Side-chain swaps in a minibinder against a putative nitroreductase

The starting design was a 64-residue minibinder that rested its second and third helices against a putative NAD(P)H nitroreductase from Pseudomonadota.

Target sequence: MDAIDALISRRSAIRLVDPAPSGQALEQILTAAARAPDHGKLRPWRFILIRGDDRKRLGAVFADAMLEQDPDAPEPLVEKRRQAPLRAPLIVTVAAKVDHTHPKIPAIEQIVAAGCAAQNIMVAAGALGFGCMWKTGAPAYDPAVKQALGLAETDEIVGFLYLGTEPTEPPQVRRPEAAEFATEWTAQAAGS

Starting binder: NPEFDRLIAELAKDPKFADFVAFFRRSYARLERQGAPAVMFAALTMELDKVVAKAQGRTVDHSQ

Folding the sequences together gives this model.
């Protein structure tokens, strides 16, 4: 697939089934992720792969974290949280291992580098014929979830990338024109 | 938070969802105390909207 076509056609999957990326395809996706631009060559990204029955274990972590924060959480909402990781055959958690003491590279640039890696996963997965959806929500900010994933409280979960095969053609999504977000900076713009 | 307040008031009309109303109110207050980023409030409001829609028998369109 042409690189421009892969970028322009990127979209979020609605439904994901088997197969997940595996073997060489998964290796190519993670290689693409690790090619993200990285100020200071810090390699701040971490890719945590969760599949098979370990998705059920992640769901339990999400549910337990919710109940730890609110023991009175309604059971239907707790169960929805528990089931969330089961809706794709592979989850790649993208985290930023942030060095908040770095003398030159601020935390925001380290997090952005991990975000670029996550975007590369989506584009590469799409180019290889897989679907991806990027989720965050309360689990991405929960200290108990971070701890279960081997992350420090000062690290950031950039996202949970759900990967698999789309069973049907997704609907076309209308997109705003890119020009709506672009402005020419000129010396005269400040005087108007 | 006008949208959150509107949705909470709507859900509260149905006493079957009283514990959900209490949960969403507690969750919002917790996010405020923690200084949570705006995306957490938006995510909570979207979850609330889905619960309200289910209570009303309608479908919610959440583009990604």
């Amino acid at each position: 697939m042409d690189a421009i076509d892969a970028l322009i056609s990127r979209r979020s999957a609605i439904r994901l089934v088997d197969p997940a990326p595996s073997g060489q395809a998964l290796e190519q996706i993670l290689t693409a992720a690790a090619r993200a631009p990285d100020h200071g060559k810090l390699r701040p990204w971490r890719f945590i792969l969760i599949r098979g029955d370990d998705r059920k274990r992640l769901g339990a972590v999400f549910a337990d974290a919710m109940l730890e924060q609110d023991p009175d959480a309604p059971e239907p909402l707790v169960e929805k949280r528990r089931q969330a990781p089961l809706r794709a055959p592979l989850i790649v958690t993208v985290a930023a291992k942030v060095d908040h003491t770095h003398p030159k590279i601020p935390a925001i640039e380290q997090i952005v580098a991990a975000g670029c890696a996550a975007q590369n996963i989506m584009v590469a997965a799409g180019a290889l014929g897989f679907g991806c959806m990027w989720k965050t929500g309360a689990p991405a900010y929960d200290p108990a979830v971070k701890q279960a994933l081997g992350l420090a409280e000062t690290d950031e979960i950039v996202g949970f990338l759900y990967l698999g095969t789309e069973p049907t053609e997704p609907p076309q999504v209308r997109r705003p024109e890119a020009a709506e977000f672009a402005t020419e900076w000129t010396a005269q713009a400040a005087g108007s | 938070n006008p949208e959150f307040d509107r949705l909470i008031a709507e859900l509260a009309k149905d006493p079957k969802f009283a514990d959900f109303v209490a949960f969403f109110r507690r969750s919002y207050a917790r996010l405020e105390r923690q200084g949570a980023p705006a995306v957490m409030f938006a995510a909570l409001t979207m979850e609330l909207d889905k619960v309200v829609a289910k209570a009303q028998g309608r479908t919610v369109d959440h583009s990604q």

On binder helix 2, F20, F23 and F24 covered a largely nonpolar patch around target P74 and L77. Nearby, binder R26 formed a salt bridge with target D70, and R30 hydrogen-bonded to target Q69. From helix 3, V39 and M40 leaned on target Y141.

All structures, and all verdicts on whether binding rose, fell or held steady, came from computation rather than experiment. Each step made one or two swaps in the best design so far, called the reference, and was compared with it.

Step 1 made D19V/R26N in helix 2, where D19 only grazed target P74 and R26 paired with target D70. The variant was far inferior by the score and was dropped. It could not be placed on the target with confidence, so there were no new contacts to read. Losing the salt bridge was a plausible cause, although D19V may have contributed.

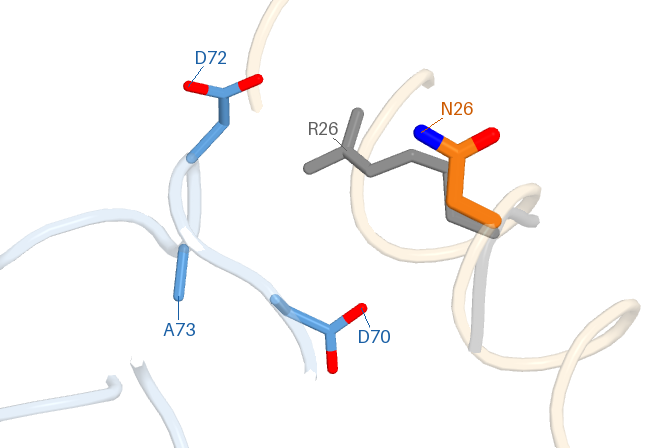
R26N beside target D70, D72 and A73, with the old side chain in gray, the new one in orange and target residues in blue. Dashes in these pictures mark polar contacts in a single prediction; the text goes by what most predictions agree on, which may be fewer bonds.

Step 2 made Q64F at the tip of the binder's C-terminal tail, where glutamine had only brushed target S12. By the score this design was far superior, and it became the reference. F64 lay against target W134 and T136 and made a backbone hydrogen bond to S12. The ring probably anchored the tail by burying nonpolar surface against the tryptophan.

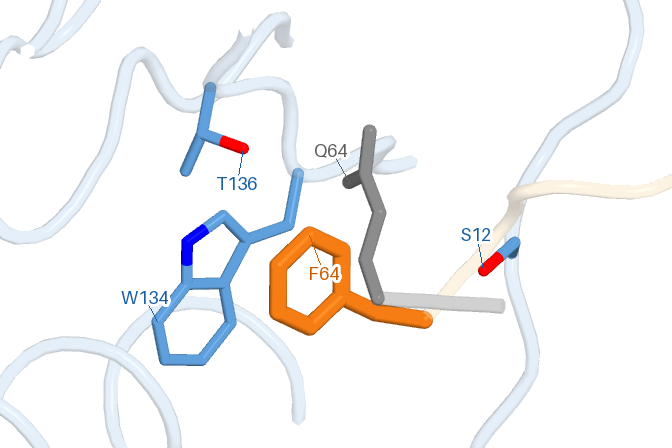
Q64F near target S12, W134 and T136, with the old binder laid onto the new pose.

Step 3 introduced A43L/K50E in helix 3. A43 sat against target G137, while K50 had no lasting partner. The pair was superior by the score and was carried forward. L43 reached target Y141 as well as G137, and E50 formed a salt bridge with target K80. In the tail, S63 met target K135, and F64 added a hydrogen bond between its backbone and that of target W134. Offering an acid to a target lysine was an attractive explanation, but neither swap was tested alone.

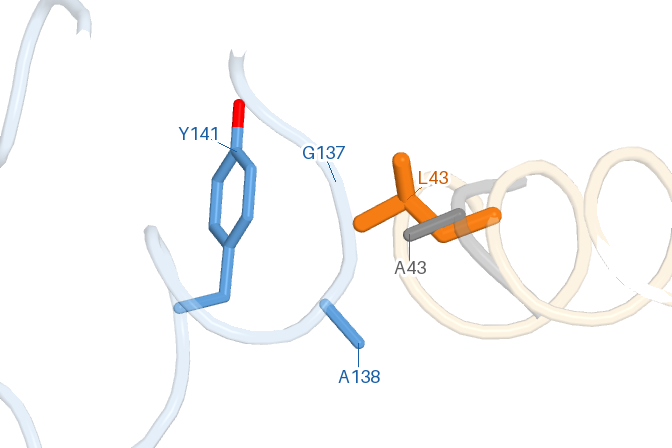
A43L beside target G137, A138 and Y141.

Step 4, M40R/L43A, replaced the methionine lying on target Y141 and restored alanine where leucine had touched G137 and Y141. The result proved superior by the score and became the reference. R40 kept the tyrosine contact, and A43 fitted against target G137, A138 and Y141. Binder D61 gained a salt bridge with target R87 and H62 a backbone hydrogen bond to target K135, while S63 left K135 and F64 left T136. A smaller residue may have let helix 3 seat better, though the arginine could share the credit.

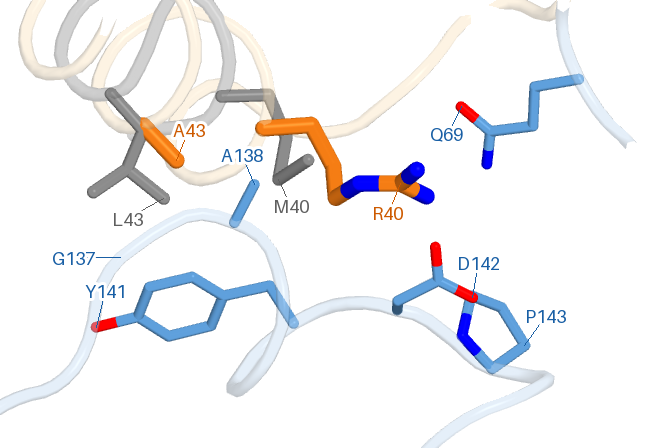
M40R/L43A with target residues including G137, A138, Y141 and D142.

Step 5 applied A43W/E50N to that alanine and to the glutamate paired with target K80. The score rated the variant far inferior. W43 touched target T136, G137 and Y141 but not A138, and N50 scarcely reached K80. Binder F23 lost target M66, and D61 lost its salt bridges to target R87 and K135. The bulky indole may have displaced the helix, while the neutral amide gave up a charge pair.

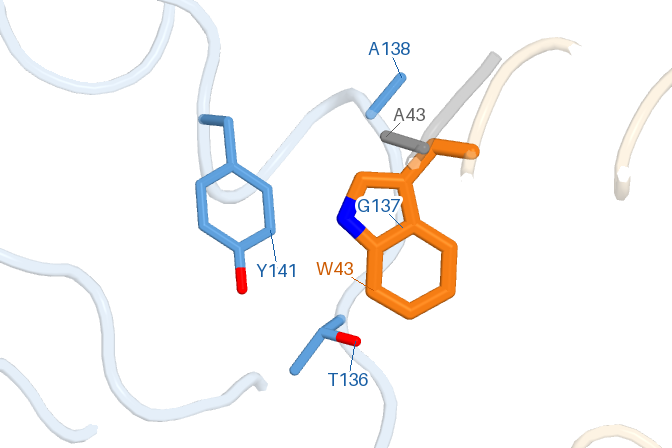
A43W among target T136, G137, A138 and Y141.

Step 6 changed the tail with D61M/F64H. D61 had bridged target R87 and K135, and F64 had rested on target W134. This design was inferior by the score. M61 lay against target M133, while H64 kept the backbone bonds, added a hydrogen bond to the W134 backbone and touched T136. These additions apparently did not repay the loss of the acid, the phenyl ring or both.

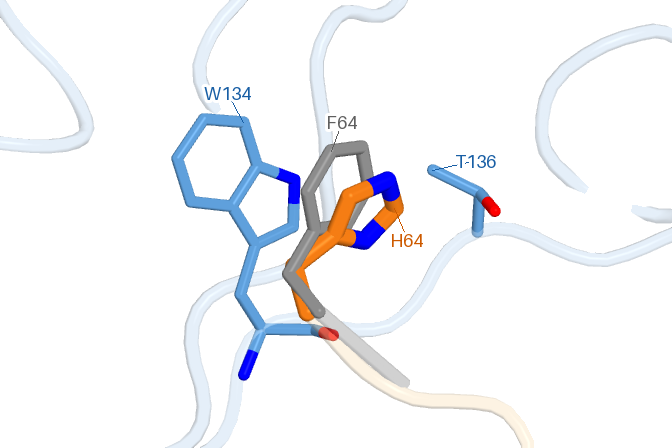
F64H beside target W134 and T136.

Step 7 made E47R/E50T, replacing the helix 3 glutamates that paired with target R81 and K80, respectively. It came out far inferior by the score. R47 hydrogen-bonded to the backbone of target L77 but brought its positive charge close to R81, and T50 hardly met K80. Binder A43 lost target A138, and the D61 salt bridges disappeared. This basic stretch of the target most likely favored acidic partners.

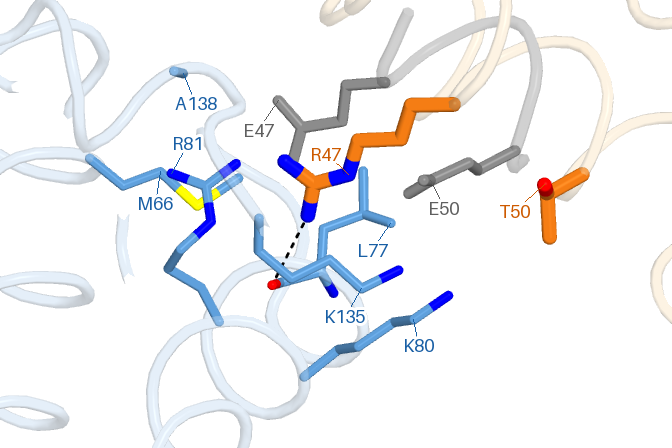
E47R/E50T with target residues including L77, K80 and R81.

Step 8 tried F20M/R40K, where F20 covered target P74, P76 and L77 and R40 lay on target Y141. The score was about level, and the reference stayed. Both new residues kept the same partners. Methionine seemed an adequate nonpolar substitute for the ring, and lysine, like arginine, could lay a long side chain along the tyrosine.

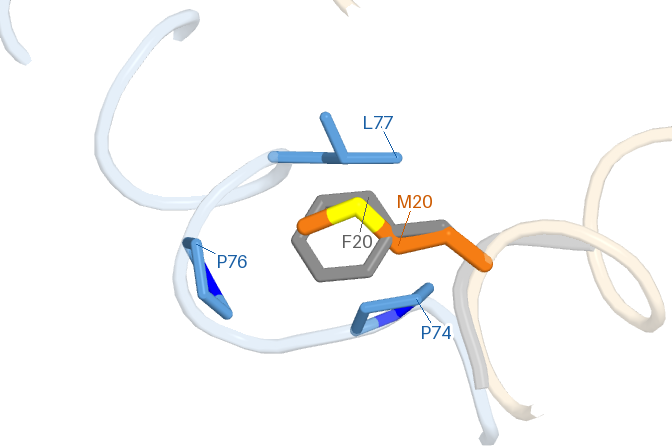
F20M beside target P74, P76 and L77.

Step 9 made F23V/F64A. F23 had spanned target M66, D70, A73, P74 and L77, and F64 had contacted target S12 and W134. By the score the variant was far inferior, and no reliable bound arrangement emerged. Shrinking both rings probably removed packing at separate parts of the interface, though their shares could not be told apart.

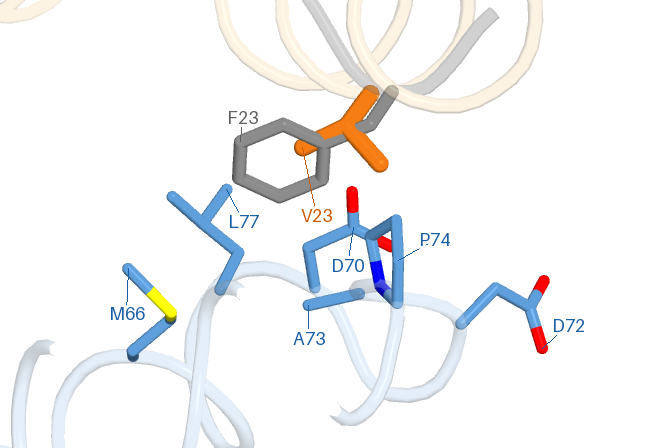
F23V among target M66, D70, D72, A73, P74 and L77.

Step 10 tested F64H by itself, exchanging the ring that lay on target W134. The single swap was inferior by the score. H64 touched W134 and T136 and kept the backbone pairing with W134, but its bond to S12 vanished, as did the D61 salt bridges and the H62 bond to target K135. Binder R40 gained a hydrogen bond to the backbone of target Y141. The smaller, more polar ring appeared to anchor the tail less well, which could also account for some or all of step 6.

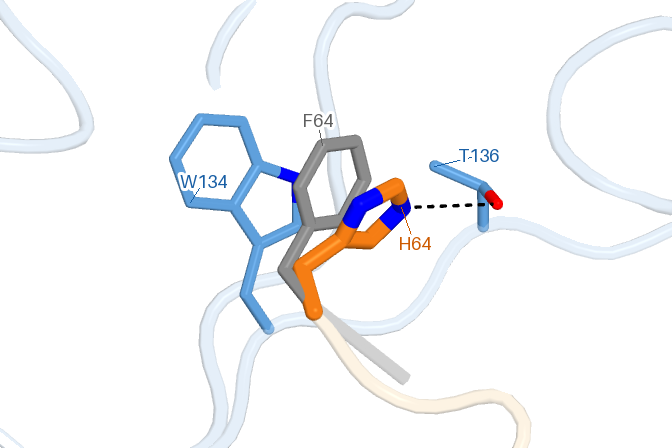
F64H with target W134 and T136.

Step 11, F20Y, added a hydroxyl to the ring covering target P74, P76 and L77. Variant and reference were comparable by the score, so the swap was not kept. Y20 touched the same residues. Together with step 8, this suggested that the position needed a sizeable packing surface more than one particular side chain.

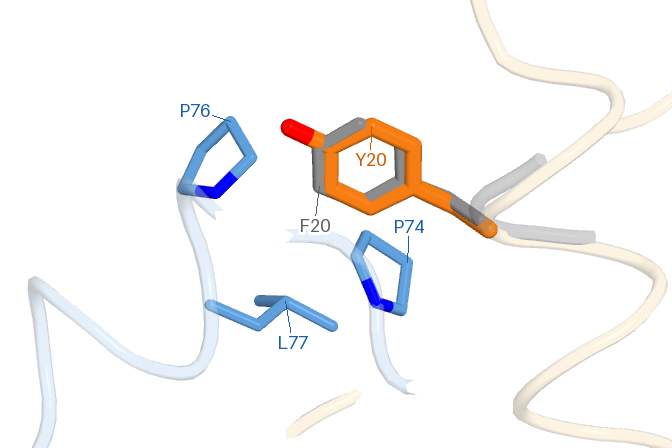
F20Y beside target P74, P76 and L77.

Step 12 made F23R, replacing the ring nestled among target M66, D70, A73, P74 and L77. The outcome was far inferior by the score. Of those partners R23 retained only A73 and P74, and its charge lay near target R81. Lost nonpolar packing and charge repulsion probably acted together.

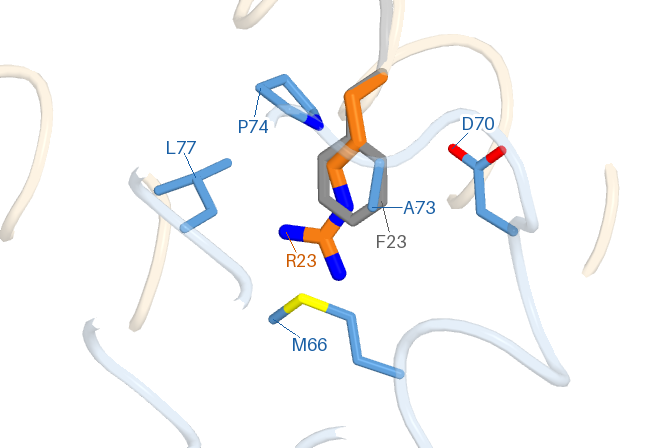
F23R among target M66, D70, A73, P74 and L77.

Step 13 introduced E47L/D61M, where E47 had paired with target R81 and D61 with target R87 and K135. The score marked this design as inferior. L47 only skimmed its surroundings, M61 settled on target M133, and binder F23 lost target M66. Nonpolar side chains seemed a poor exchange for acids facing basic residues.

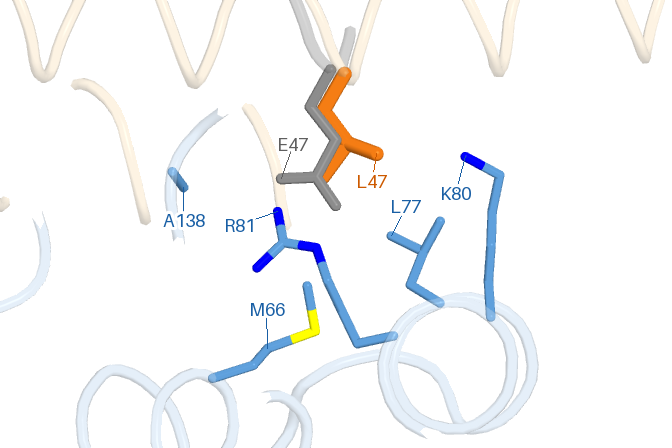
E47L near target M66, L77, K80, R81 and A138.

Step 14 combined R30E/V39I. R30 had lain along target Q69 and hydrogen-bonded to its backbone, while V39 had touched target Y141. The combination was inferior by the score. E30 made only glancing contact with Q69, I39 stayed on Y141, and binder R40 gained a bond to that tyrosine's backbone. Glutamate cannot donate a hydrogen bond to a backbone carbonyl as arginine can, a possible reason, although an effect of V39I was not excluded.

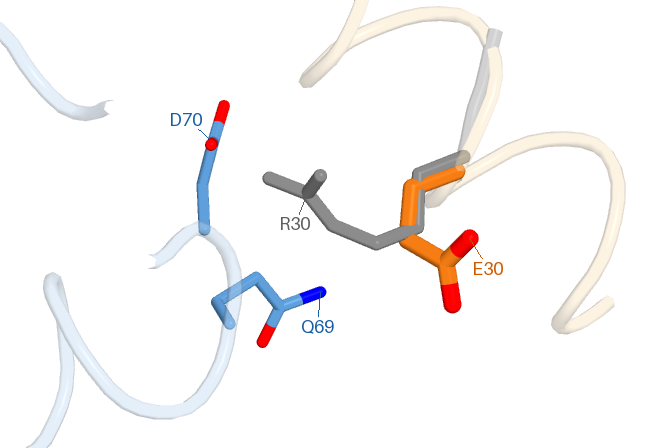
R30E beside target Q69 and D70.

Step 15 made A43L/S63N. A43 had fitted against target G137, A138 and Y141, and S63 had lightly brushed target S12 and M133 to K135. Against the reference, the variant was inferior by the score. L43 lost A138 and binder F23 lost target M66, although N63 met K135 and F64 regained T136. The result agreed with a preference for alanine at position 43, and suggested that leucine had merely accompanied the useful swap in step 3.

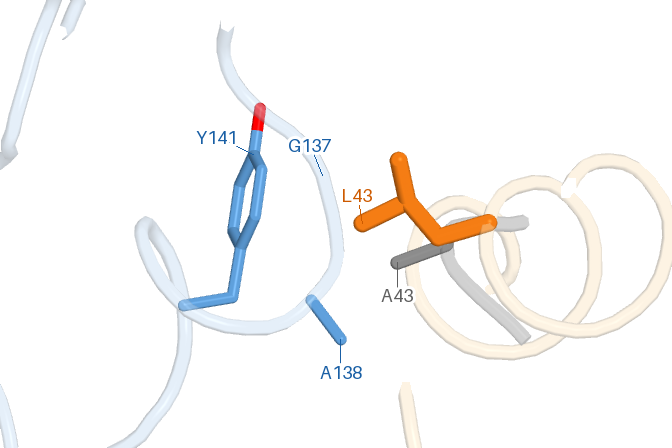
A43L with target G137, A138 and Y141.

Step 16, R40Q/F64Q, put glutamine in place of the residues resting on target Y141 and W134. It was far inferior by the score. Q40 still touched Y141, but Q64 kept only the backbone bond to target S12. The D61 salt bridges and the contact of A43 with target A138 also went. Because this mirrored step 2, loss of the terminal ring probably explained much of the decline.

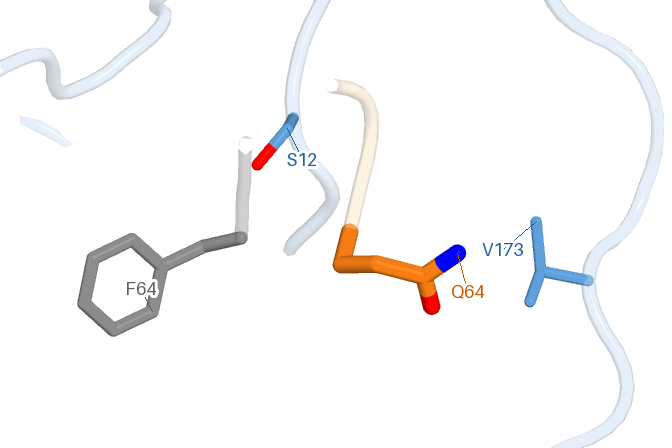
F64Q near target S12 and V173, with the old binder laid onto the new pose.

Step 17 applied R30D/S63V to the arginine bonded to target Q69 and the serine lying loosely beside the target strand. The score placed it as inferior. V63 rested on target M133 and K135, and F64 reached T136, but D30 had little contact with Q69. As in step 14, an acid at position 30 coincided with a decline, suggesting that the arginine's contact outweighed any added tail packing.

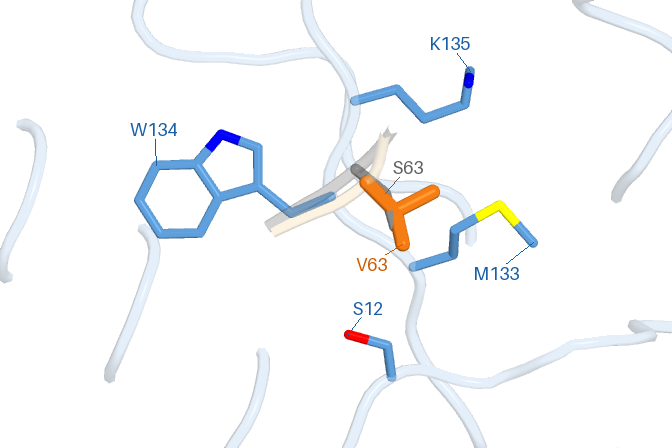
S63V near target S12, M133, W134 and K135.

Step 18 made S27R/M46T. S27 on helix 2 had no persistent target contact, and M46 on helix 3 just grazed target G137. This design was far inferior by the score. R27 lay against target Q69 and hydrogen-bonded to it, while T46 found no partner. Binder F64 picked up target T136, but R26 lost a bond to the backbone of target D72 and D61 lost its salt bridges. The local contacts did not explain so large a fall; either swap may have shifted the helices.

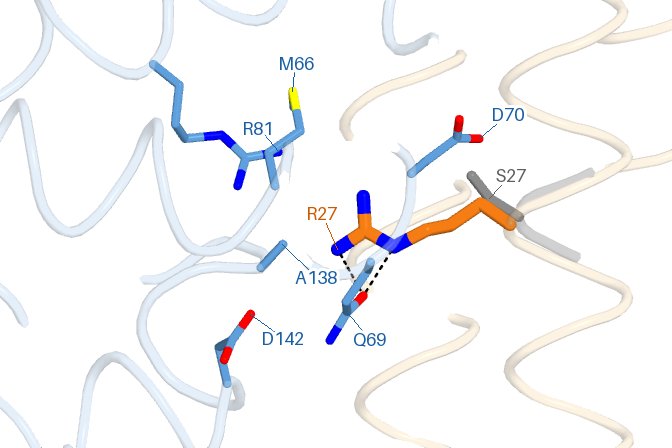
S27R with target residues including M66, Q69, D70 and R81.

The best design overall was the reference established in step 4. It differed from the start by M40R/K50E/Q64F, was far superior to it by the score, and had a confidently predicted interface.

Final binder: NPEFDRLIAELAKDPKFADFVAFFRRSYARLERQGAPAVRFAALTMELDEVVAKAQGRTVDHSF

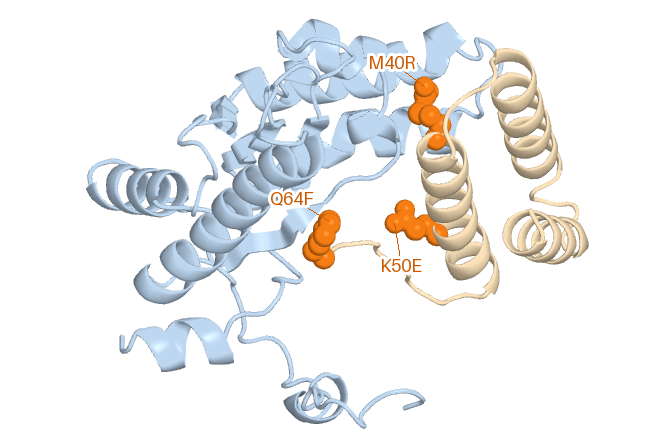
The whole final complex, with the target in pale blue, the binder in pale orange and the side chains that differ from the start as orange spheres.

For this target, the predictions favored nonpolar anchors supported by matched charges. On binder helix 2, they favored phenylalanine at 23 and a sizeable packing residue at 20, where phenylalanine, tyrosine and methionine served about equally, alongside the unvaried F24. Arginines at 26 and 30 suited target D70 and Q69. On helix 3, the preferred pattern was V39 and a long arginine or lysine at 40 against target Y141, a small alanine at 43, and glutamates at 47 and 50 facing target R81 and K80. In the tail, it was aspartate at 61 for target R87 and K135, backbone hydrogen bonds from 62 and 64, and phenylalanine at 64 against target W134.

Single swaps argued against a positive charge at binder position 23 and a polar residue at 64. Paired swaps argued, less directly, against bulk at 43, an acid at 30, S27R together with M46T, and giving up the salt bridges at 26, 47, 50 or 61. New contacts did not improve predicted binding when they came at the expense of these anchors and charge pairs.